Scientist: The target is a glycosyl hydrolase family 32 N-terminal domain-containing protein from Candidatus Gallibacteroides avistercoris, possibly just one domain of it: MFKHGDWYYMFYIGFENVDLARIGVARSRDGITNWERFPANPIISPDKDQWDASACYKPFVIYDTKEKKWRLWYNGRNGSFEQIGLAIYNGEDLGFPK

The starting binder is this nanobody: EVQLVESGGGLVQAGGSLRLSCAASGRTSSIERVGWFRQAPGKERTFVARIILLFVSIYYADSVKGRFTISRDNAKNTVYLQMNSLKPEDTAIYYCAAKLNTDTSPGRRYWGQGTQVTVSS

Backbone model:
């Protein structure tokens, strides 16, 4: 859970089955109640023939105040092989409706 | 339901450049990622590049790394593939494909019709 501006942000994993972990995001004003899910979740999911084809999981996020960017590191797995990916969002609100 | 239309293919000399476009319509807000694939004569369709749209994450096949750049125009629902330093082995039909955030099946994609790229020596 990560606080930025007036919001608490949660990056989480959900499963279609035991092997298909997908990454979503939600936010709350107080970090406890009334969580608003991002309408276009999941934001990162496994894709065939890619390095992360079996699962996307263990999201870790930082907001870079100098560059005004969100940086999201995540694990991707393809069969038995695992790598770390980086995804970047340029903006403050992650594209949530205002 | 998403429709994709590729454009920008053509004939170019080796060492030249082309810029492909993939215009999306329909339920474009559901698109999680767009990828470029290519199919050379007599061969299987192979991965070229992809971009995840919300949290931007870009990945290239080794054969095009450093020569091709994938990008997008947020305002126009269009993804581009800038192809520089083209080689005859880049000759292929190029397809764009979209994966939706609502797709539960791995590997399900919506495909465009393709655009021909021919690189002469």

Numbering each chain sequentially, rather than by an antibody scheme, how does it sit?

Colleague: The structures and outcomes here all come from computation, with no experimental test. The binder's CDR2 lies against hydrophobic residues around the target strand Leu86 to Tyr89. CDR1 meets the target loop from Ile43 to Asp47, while CDR3 reaches target Glu16, Leu20, Arg22, Ala40, Asp47 and Lys48.

Scientist: In the binder's CDR3, Asp103 has no steady target contact. What does D103E do?

Colleague: Predicted binding is essentially unchanged, so the starting design remains the incumbent, our best so far. The longer side chain only grazes target Arg22, probably too lightly to matter.

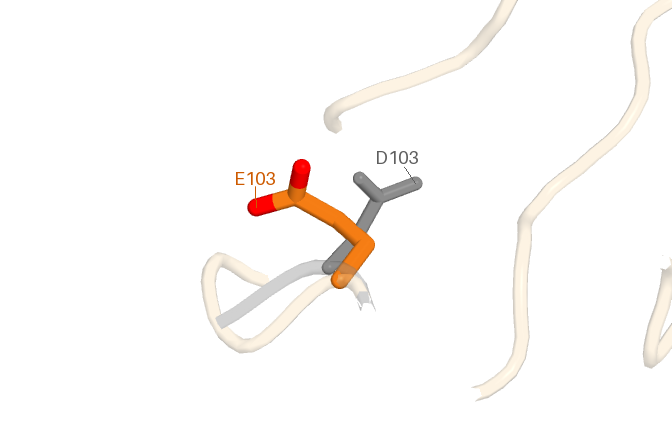
D103E, with no target residue near enough to draw; close-ups show the old side chain gray, the new orange and target residues blue. These views use one predicted model apiece and draw its polar contacts as dashes; the text goes by what most predictions agree on, which may be fewer bonds.

Scientist: Its neighbor Thr102 also lacks a steady partner. What about T102R?

Colleague: Predicted affinity stays about level, and the mutation is not kept. Arginine brushes target Pro39 and Asn41, while binder Pro106 leaves target Leu20.

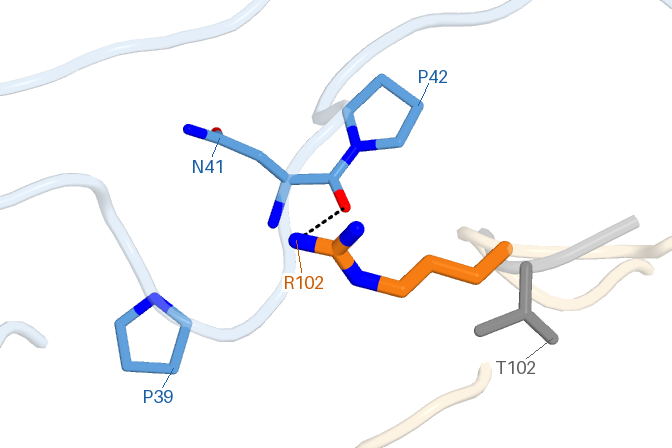
T102R beside target Pro39, Asn41 and Pro42.

Scientist: Binder Glu32 rests against target Ile43, Ile44 and Ser45, hydrogen bonding to Ile44 and Ser45. Binder Thr104 touches target Glu16. How does E32V/T104V fare?

Colleague: It is computed to be unfavorable, and the variant cannot be placed reliably. Valine cannot make glutamate's side-chain hydrogen bonds, a plausible cost, although either mutation could be responsible.

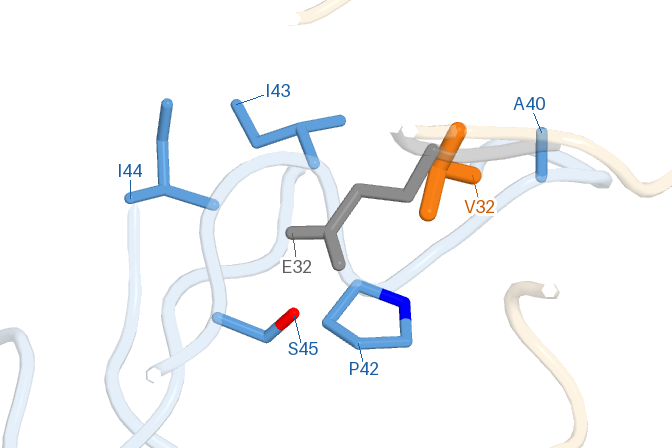
E32V with target Ala40, Pro42, Ile43, Ile44 and Ser45.

Scientist: Binder Gly107 just skims target Lys48. And G107D?

Colleague: The modelled interaction is about as strong as before. Aspartate settles against Lys48, and binder Arg33 and Arg50 gain hydrogen bonds to target Gln50, but these contacts bring no evident benefit. The incumbent stays.

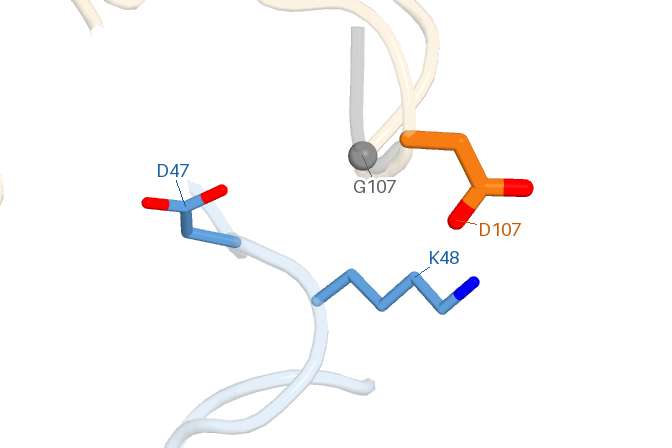
G107D near target Asp47 and Lys48.

Scientist: In CDR2, Phe55 nestles among target Phe11, Ile43, Trp70, Leu72, Ala87, Ile88, Tyr89 and Leu94. What if it changes along with that glycine, in F55N/G107E?

Colleague: Predicted affinity falls sharply, and no dependable binding arrangement emerges. A small polar amide probably fills this hydrophobic pocket poorly. Since aspartate is tolerated at binder position 107, F55N is the likelier cause, though it is not isolated.

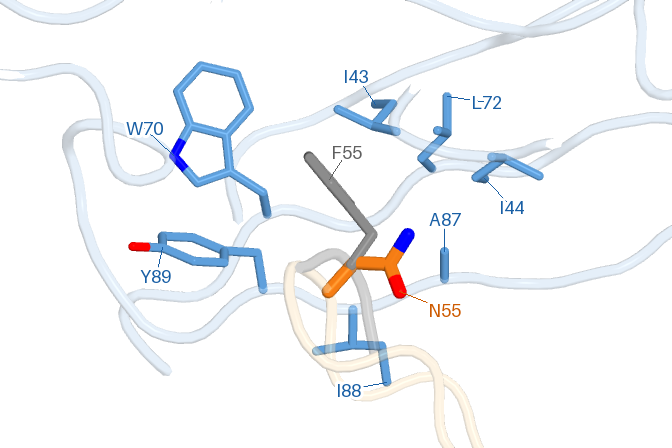
F55N among target Ile43, Trp70, Leu72, Ala87, Ile88 and Tyr89.

Scientist: Beside that pocket, binder Val56 makes a backbone-to-backbone hydrogen bond with target Ile88. What happens with F55W/V56L?

Colleague: There is no appreciable change in predicted binding, so neither is kept. Tryptophan touches the same pocket residues, and leucine preserves the backbone bond. Binder Arg50 gains a salt bridge to target Asp52, while binder Glu32 loses target Ile43 and Ile44. The pocket apparently accepts either aromatic side chain.

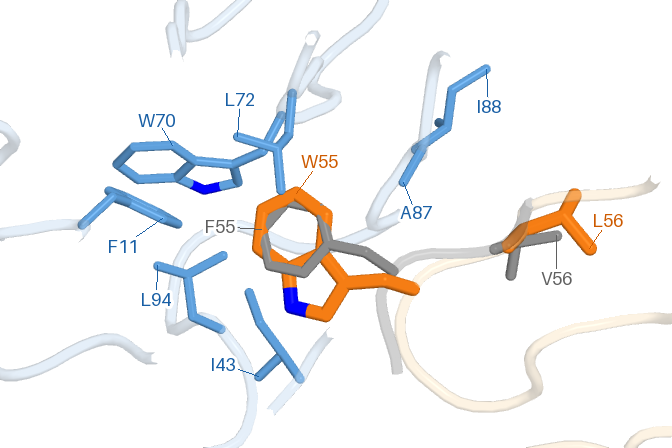
F55W/V56L with target Phe11, Ile43, Trp70, Leu72, Ile88 and Leu94.

Scientist: Binder Asn101 lies against target Ala40 and hydrogen bonds to its backbone, while its own backbone bonds to target Arg22. What about N101D?

Colleague: That is expected to hurt badly, and the binder's placement becomes uncertain. Aspartate has a similar shape but adds a charge and lacks the amide hydrogen bond donor, which the target backbone probably needs.

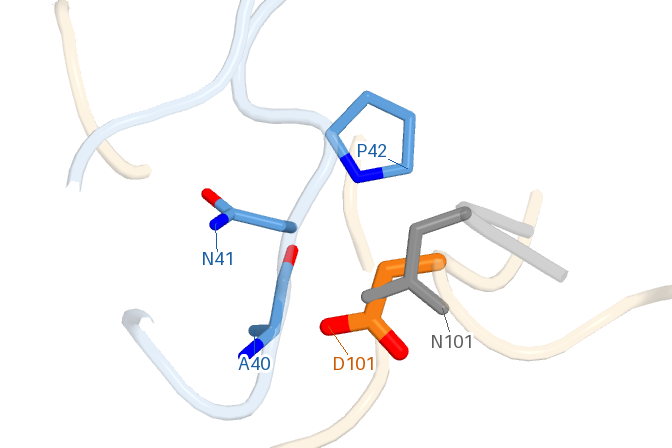
N101D beside target Ala40, Asn41 and Pro42.

Scientist: Binder Ser57 touches target Ala87 and hydrogen bonds to the backbone of target Leu86. How does S57Y do?

Colleague: Predicted binding is weaker, with no trustworthy structure to inspect. A bulky ring may fit poorly so close to the target strand.

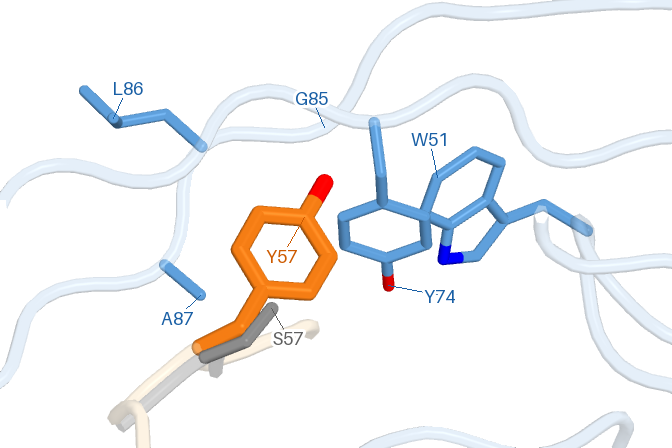
S57Y with target Trp51, Tyr74, Leu86 and Ala87.

Scientist: Binder Tyr59 leans on target Trp51. Binder Arg109 forms a salt bridge with target Asp47 and bonds to the backbone of target Lys48. What does Y59F/R109N give?

Colleague: The modelled interaction gets weaker, and its geometry is unresolved. Removing a positive charge beside an acidic loop could explain this, but so could removing the tyrosine hydroxyl.

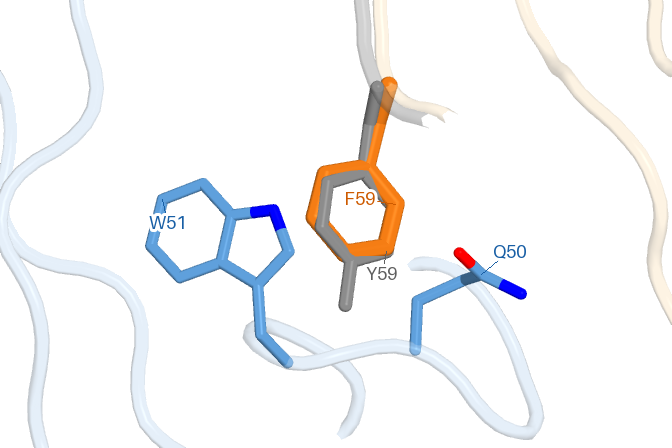
Y59F next to target Gln50 and Trp51.

Scientist: In CDR1, Arg33 bonds to the backbone of target Ser45 and forms a salt bridge with target Asp47. What about R33K/D103E, which also revisits the binder's unengaged Asp103?

Colleague: Predicted affinity rises, making this variant the incumbent. Lys33 keeps the Ser45 bond and trades Asp47 for a hydrogen bond to target Gln50, which binder Arg50 and Tyr59 now also contact. Glu103 has no steady partner. Lysine may let this region fit more comfortably, but R33K is not seen alone, so the pair shares the credit.

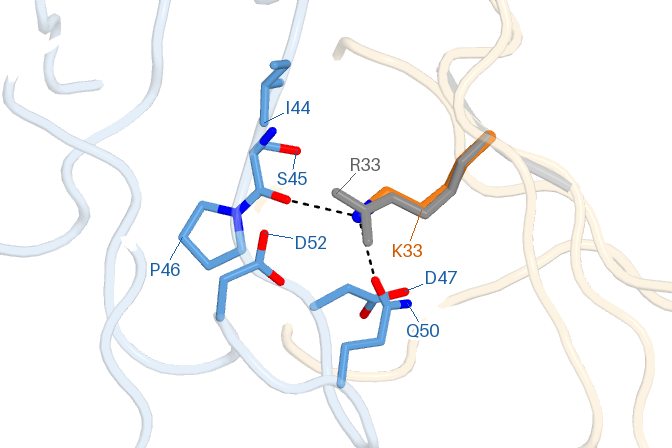
R33K with target Ser45, Asp47, Gln50 and Asp52.

Scientist: With both carried forward, binder Leu54 contacts target Phe38, Ile43 and Tyr89. How does L54Y compare?

Colleague: It is computed to be favorable and joins the incumbent. Tyrosine retains those contacts, reaches target Leu94 and hydrogen bonds to its backbone. The ring probably suits the hydrophobic surface, while the hydroxyl satisfies a polar group at its edge.

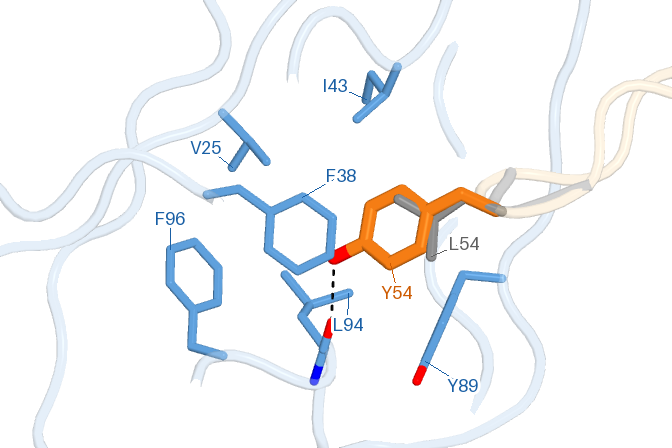
L54Y among target Phe38, Ile43, Tyr89, Leu94 and Phe96.

Scientist: Back in CDR3, Ser105 makes no lasting target contact. And S105T?

Colleague: The modelled interaction gets stronger, so this is kept too. Threonine only brushes target Asp47, but binder Asn101 gains a hydrogen bond to the backbone of target Asn41. The branched side chain may act indirectly, by shaping CDR3.

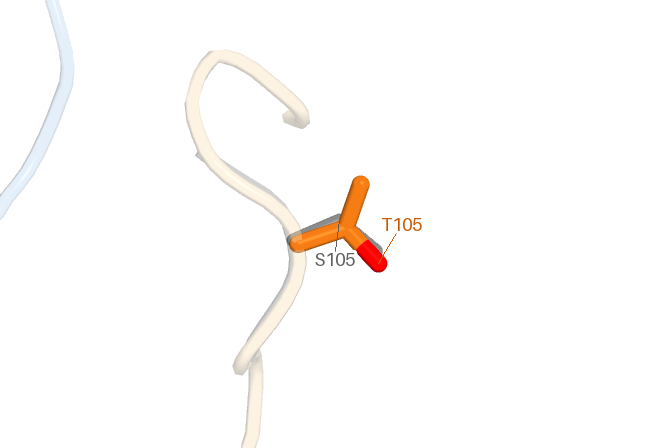
S105T, with no target residue close enough to show.

Scientist: Binder Thr102 still has no steady partner. What does T102R do in this incumbent?

Colleague: Predicted binding is much weaker. Arginine bonds to the backbone of target Pro39, and binder Lys33 gains a salt bridge to target Asp47. However, binder Asn101 loses its Asn41 bond, and binder Thr104 leaves target Glu16. Since T102R is neutral in the starting design, it may disturb a loop arrangement particular to this incumbent.

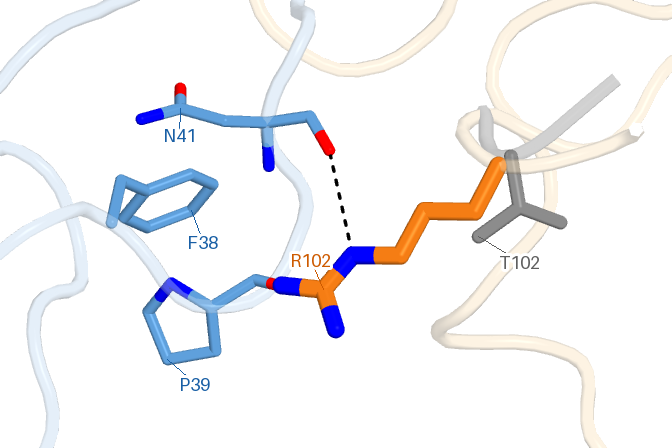
T102R with target Phe38, Pro39 and Asn41.

Scientist: Binder Ser57 now simply rests against target Ala87. What about S57P?

Colleague: It is computed to be strongly unfavorable, and no reliable pose is found. Proline restricts the backbone and removes its amide hydrogen, which could distort CDR2 along the target strand.

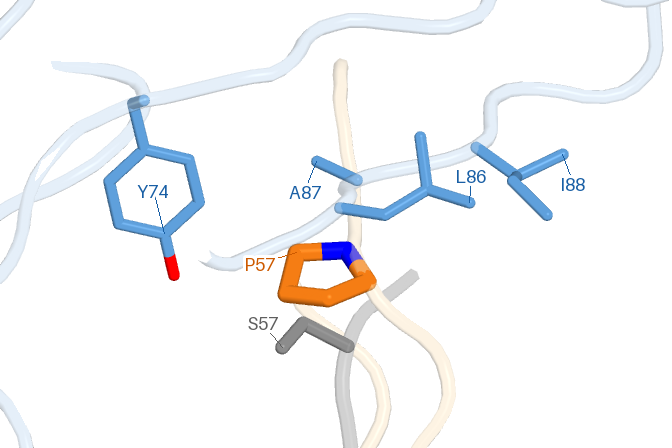
S57P beside target Tyr74, Leu86, Ala87 and Ile88.

Scientist: Binder Asn101 now bonds to the backbones of target Ala40 and Asn41, as well as to target Arg22. How does N101E fare?

Colleague: Predicted affinity falls steeply. Glutamate lies against target Ala40, Asn41 and Pro42, but those hydrogen bonds disappear. Like aspartate, its side chain cannot donate to backbone carbonyls, which likely explains both results.

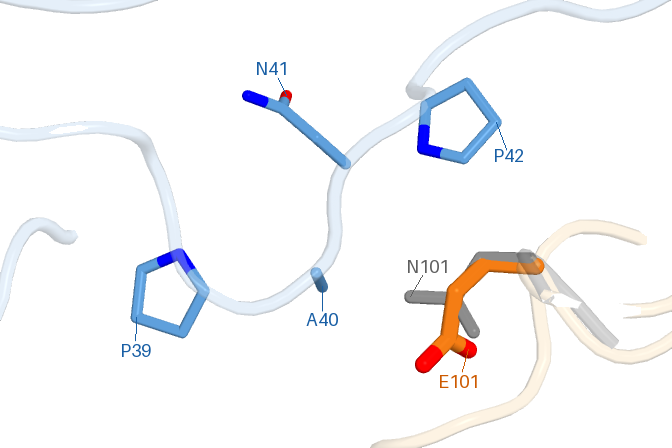
N101E with target Pro39, Ala40, Asn41 and Pro42.

Scientist: Binder Glu103 has no stable target contact. What happens on reverting it with E103D?

Colleague: The reversion is expected to hurt. Aspartate has no steady partner either, yet binder Asn101 loses its bond to target Asn41, and binder Arg109 its salt bridge to target Asp49. Direct contacts do not explain this. Glutamate, neutral in the starting design, may support the present shape of CDR3.

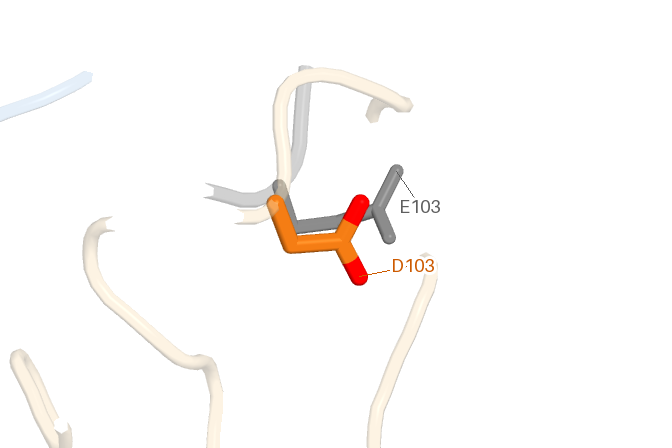
E103D, with no target residue within drawing range.

Scientist: Binder Lys33 hydrogen bonds to target Ser45 and Gln50. And K33E?

Colleague: The modelled interaction gets far weaker. Those bonds vanish, and glutamate sits near the negative charge of target Asp47. Repulsion probably contributes, even though binder Arg50 picks up a salt bridge to Asp47.

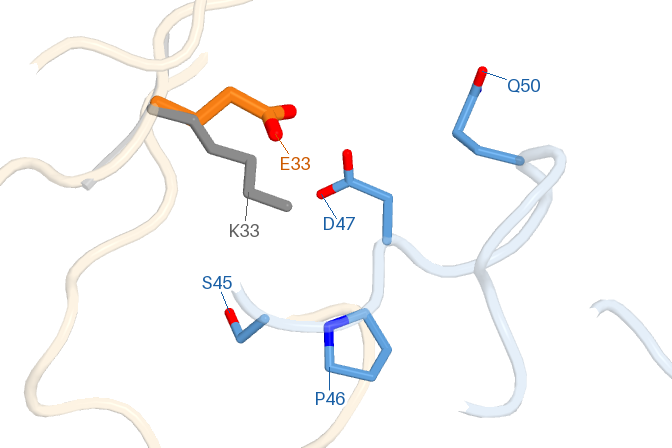
K33E near target Ser45, Pro46, Asp47 and Gln50.

Scientist: With binder Ser57 against target Ala87 and binder Thr102 unengaged, what does S57N/T102R do?

Colleague: Predicted binding is weaker than the incumbent's. Asn57 keeps the Ala87 contact and bonds to target Tyr74 and the backbone of target Leu86, while Arg102 grazes target Glu16, Pro39 and Asn41. Binder Asn101 and Thr104 suffer the same losses as with T102R alone in this incumbent. The decline is smaller, so asparagine may partly compensate, but its effect alone is unknown.

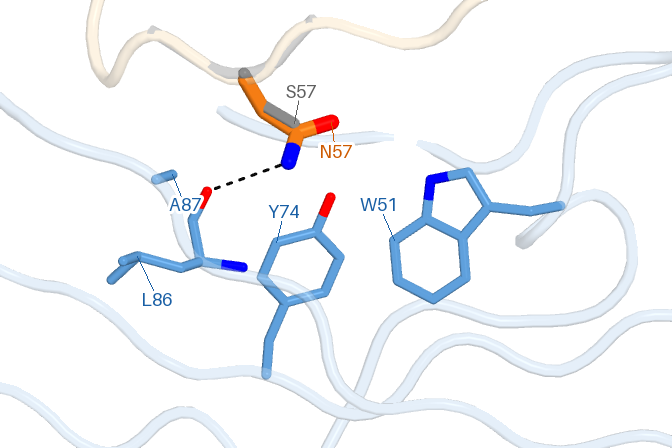
S57N with target Trp51, Tyr74, Leu86 and Ala87.

Scientist: Which design comes out best overall?

Colleague: The R33K/L54Y/D103E/S105T variant, whose predicted binding is far stronger than the starting design's, with a confidently modelled interface: EVQLVESGGGLVQAGGSLRLSCAASGRTSSIEKVGWFRQAPGKERTFVARIILYFVSIYYADSVKGRFTISRDNAKNTVYLQMNSLKPEDTAIYYCAAKLNTETTPGRRYWGQGTQVTVSS

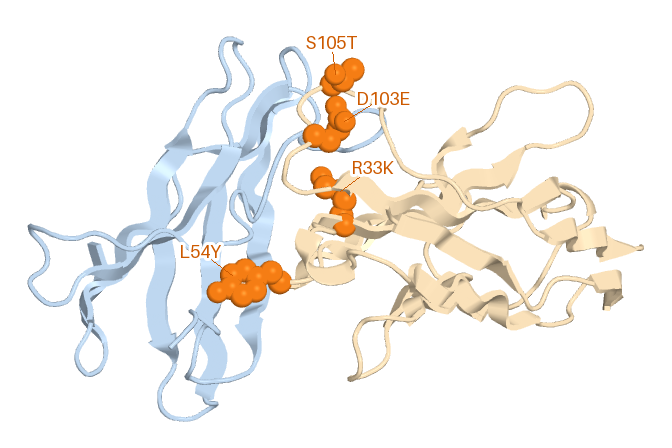
The final complex, with the target pale blue, the binder pale orange and side chains that differ from the start as orange spheres.

Scientist: What does this target want from a binder?

Colleague: The predictions favor aromatic side chains in CDR2: phenylalanine or tryptophan at 55 for the hydrophobic pocket, and tyrosine at 54 to combine packing with a bond to target Leu94. Binder position 56 pairs with the target strand through its backbone, and a small serine suits 57.

Along the target loop from Ile43 to Asp52, they favor hydrogen bonding from binder Glu32, with binder Lys33, Arg50, Lys99 and Arg109 providing donors and positive charge near the acidic stretch. In CDR3, they favor the amide of Asn101 against the target backbone, supported by Glu103 and Thr105, which seem to matter despite little direct contact.

They argue against acidic residues at binder positions 33 and 101, proline or tyrosine at 57, arginine at 102 in the final design and, less certainly, a small polar residue at 55.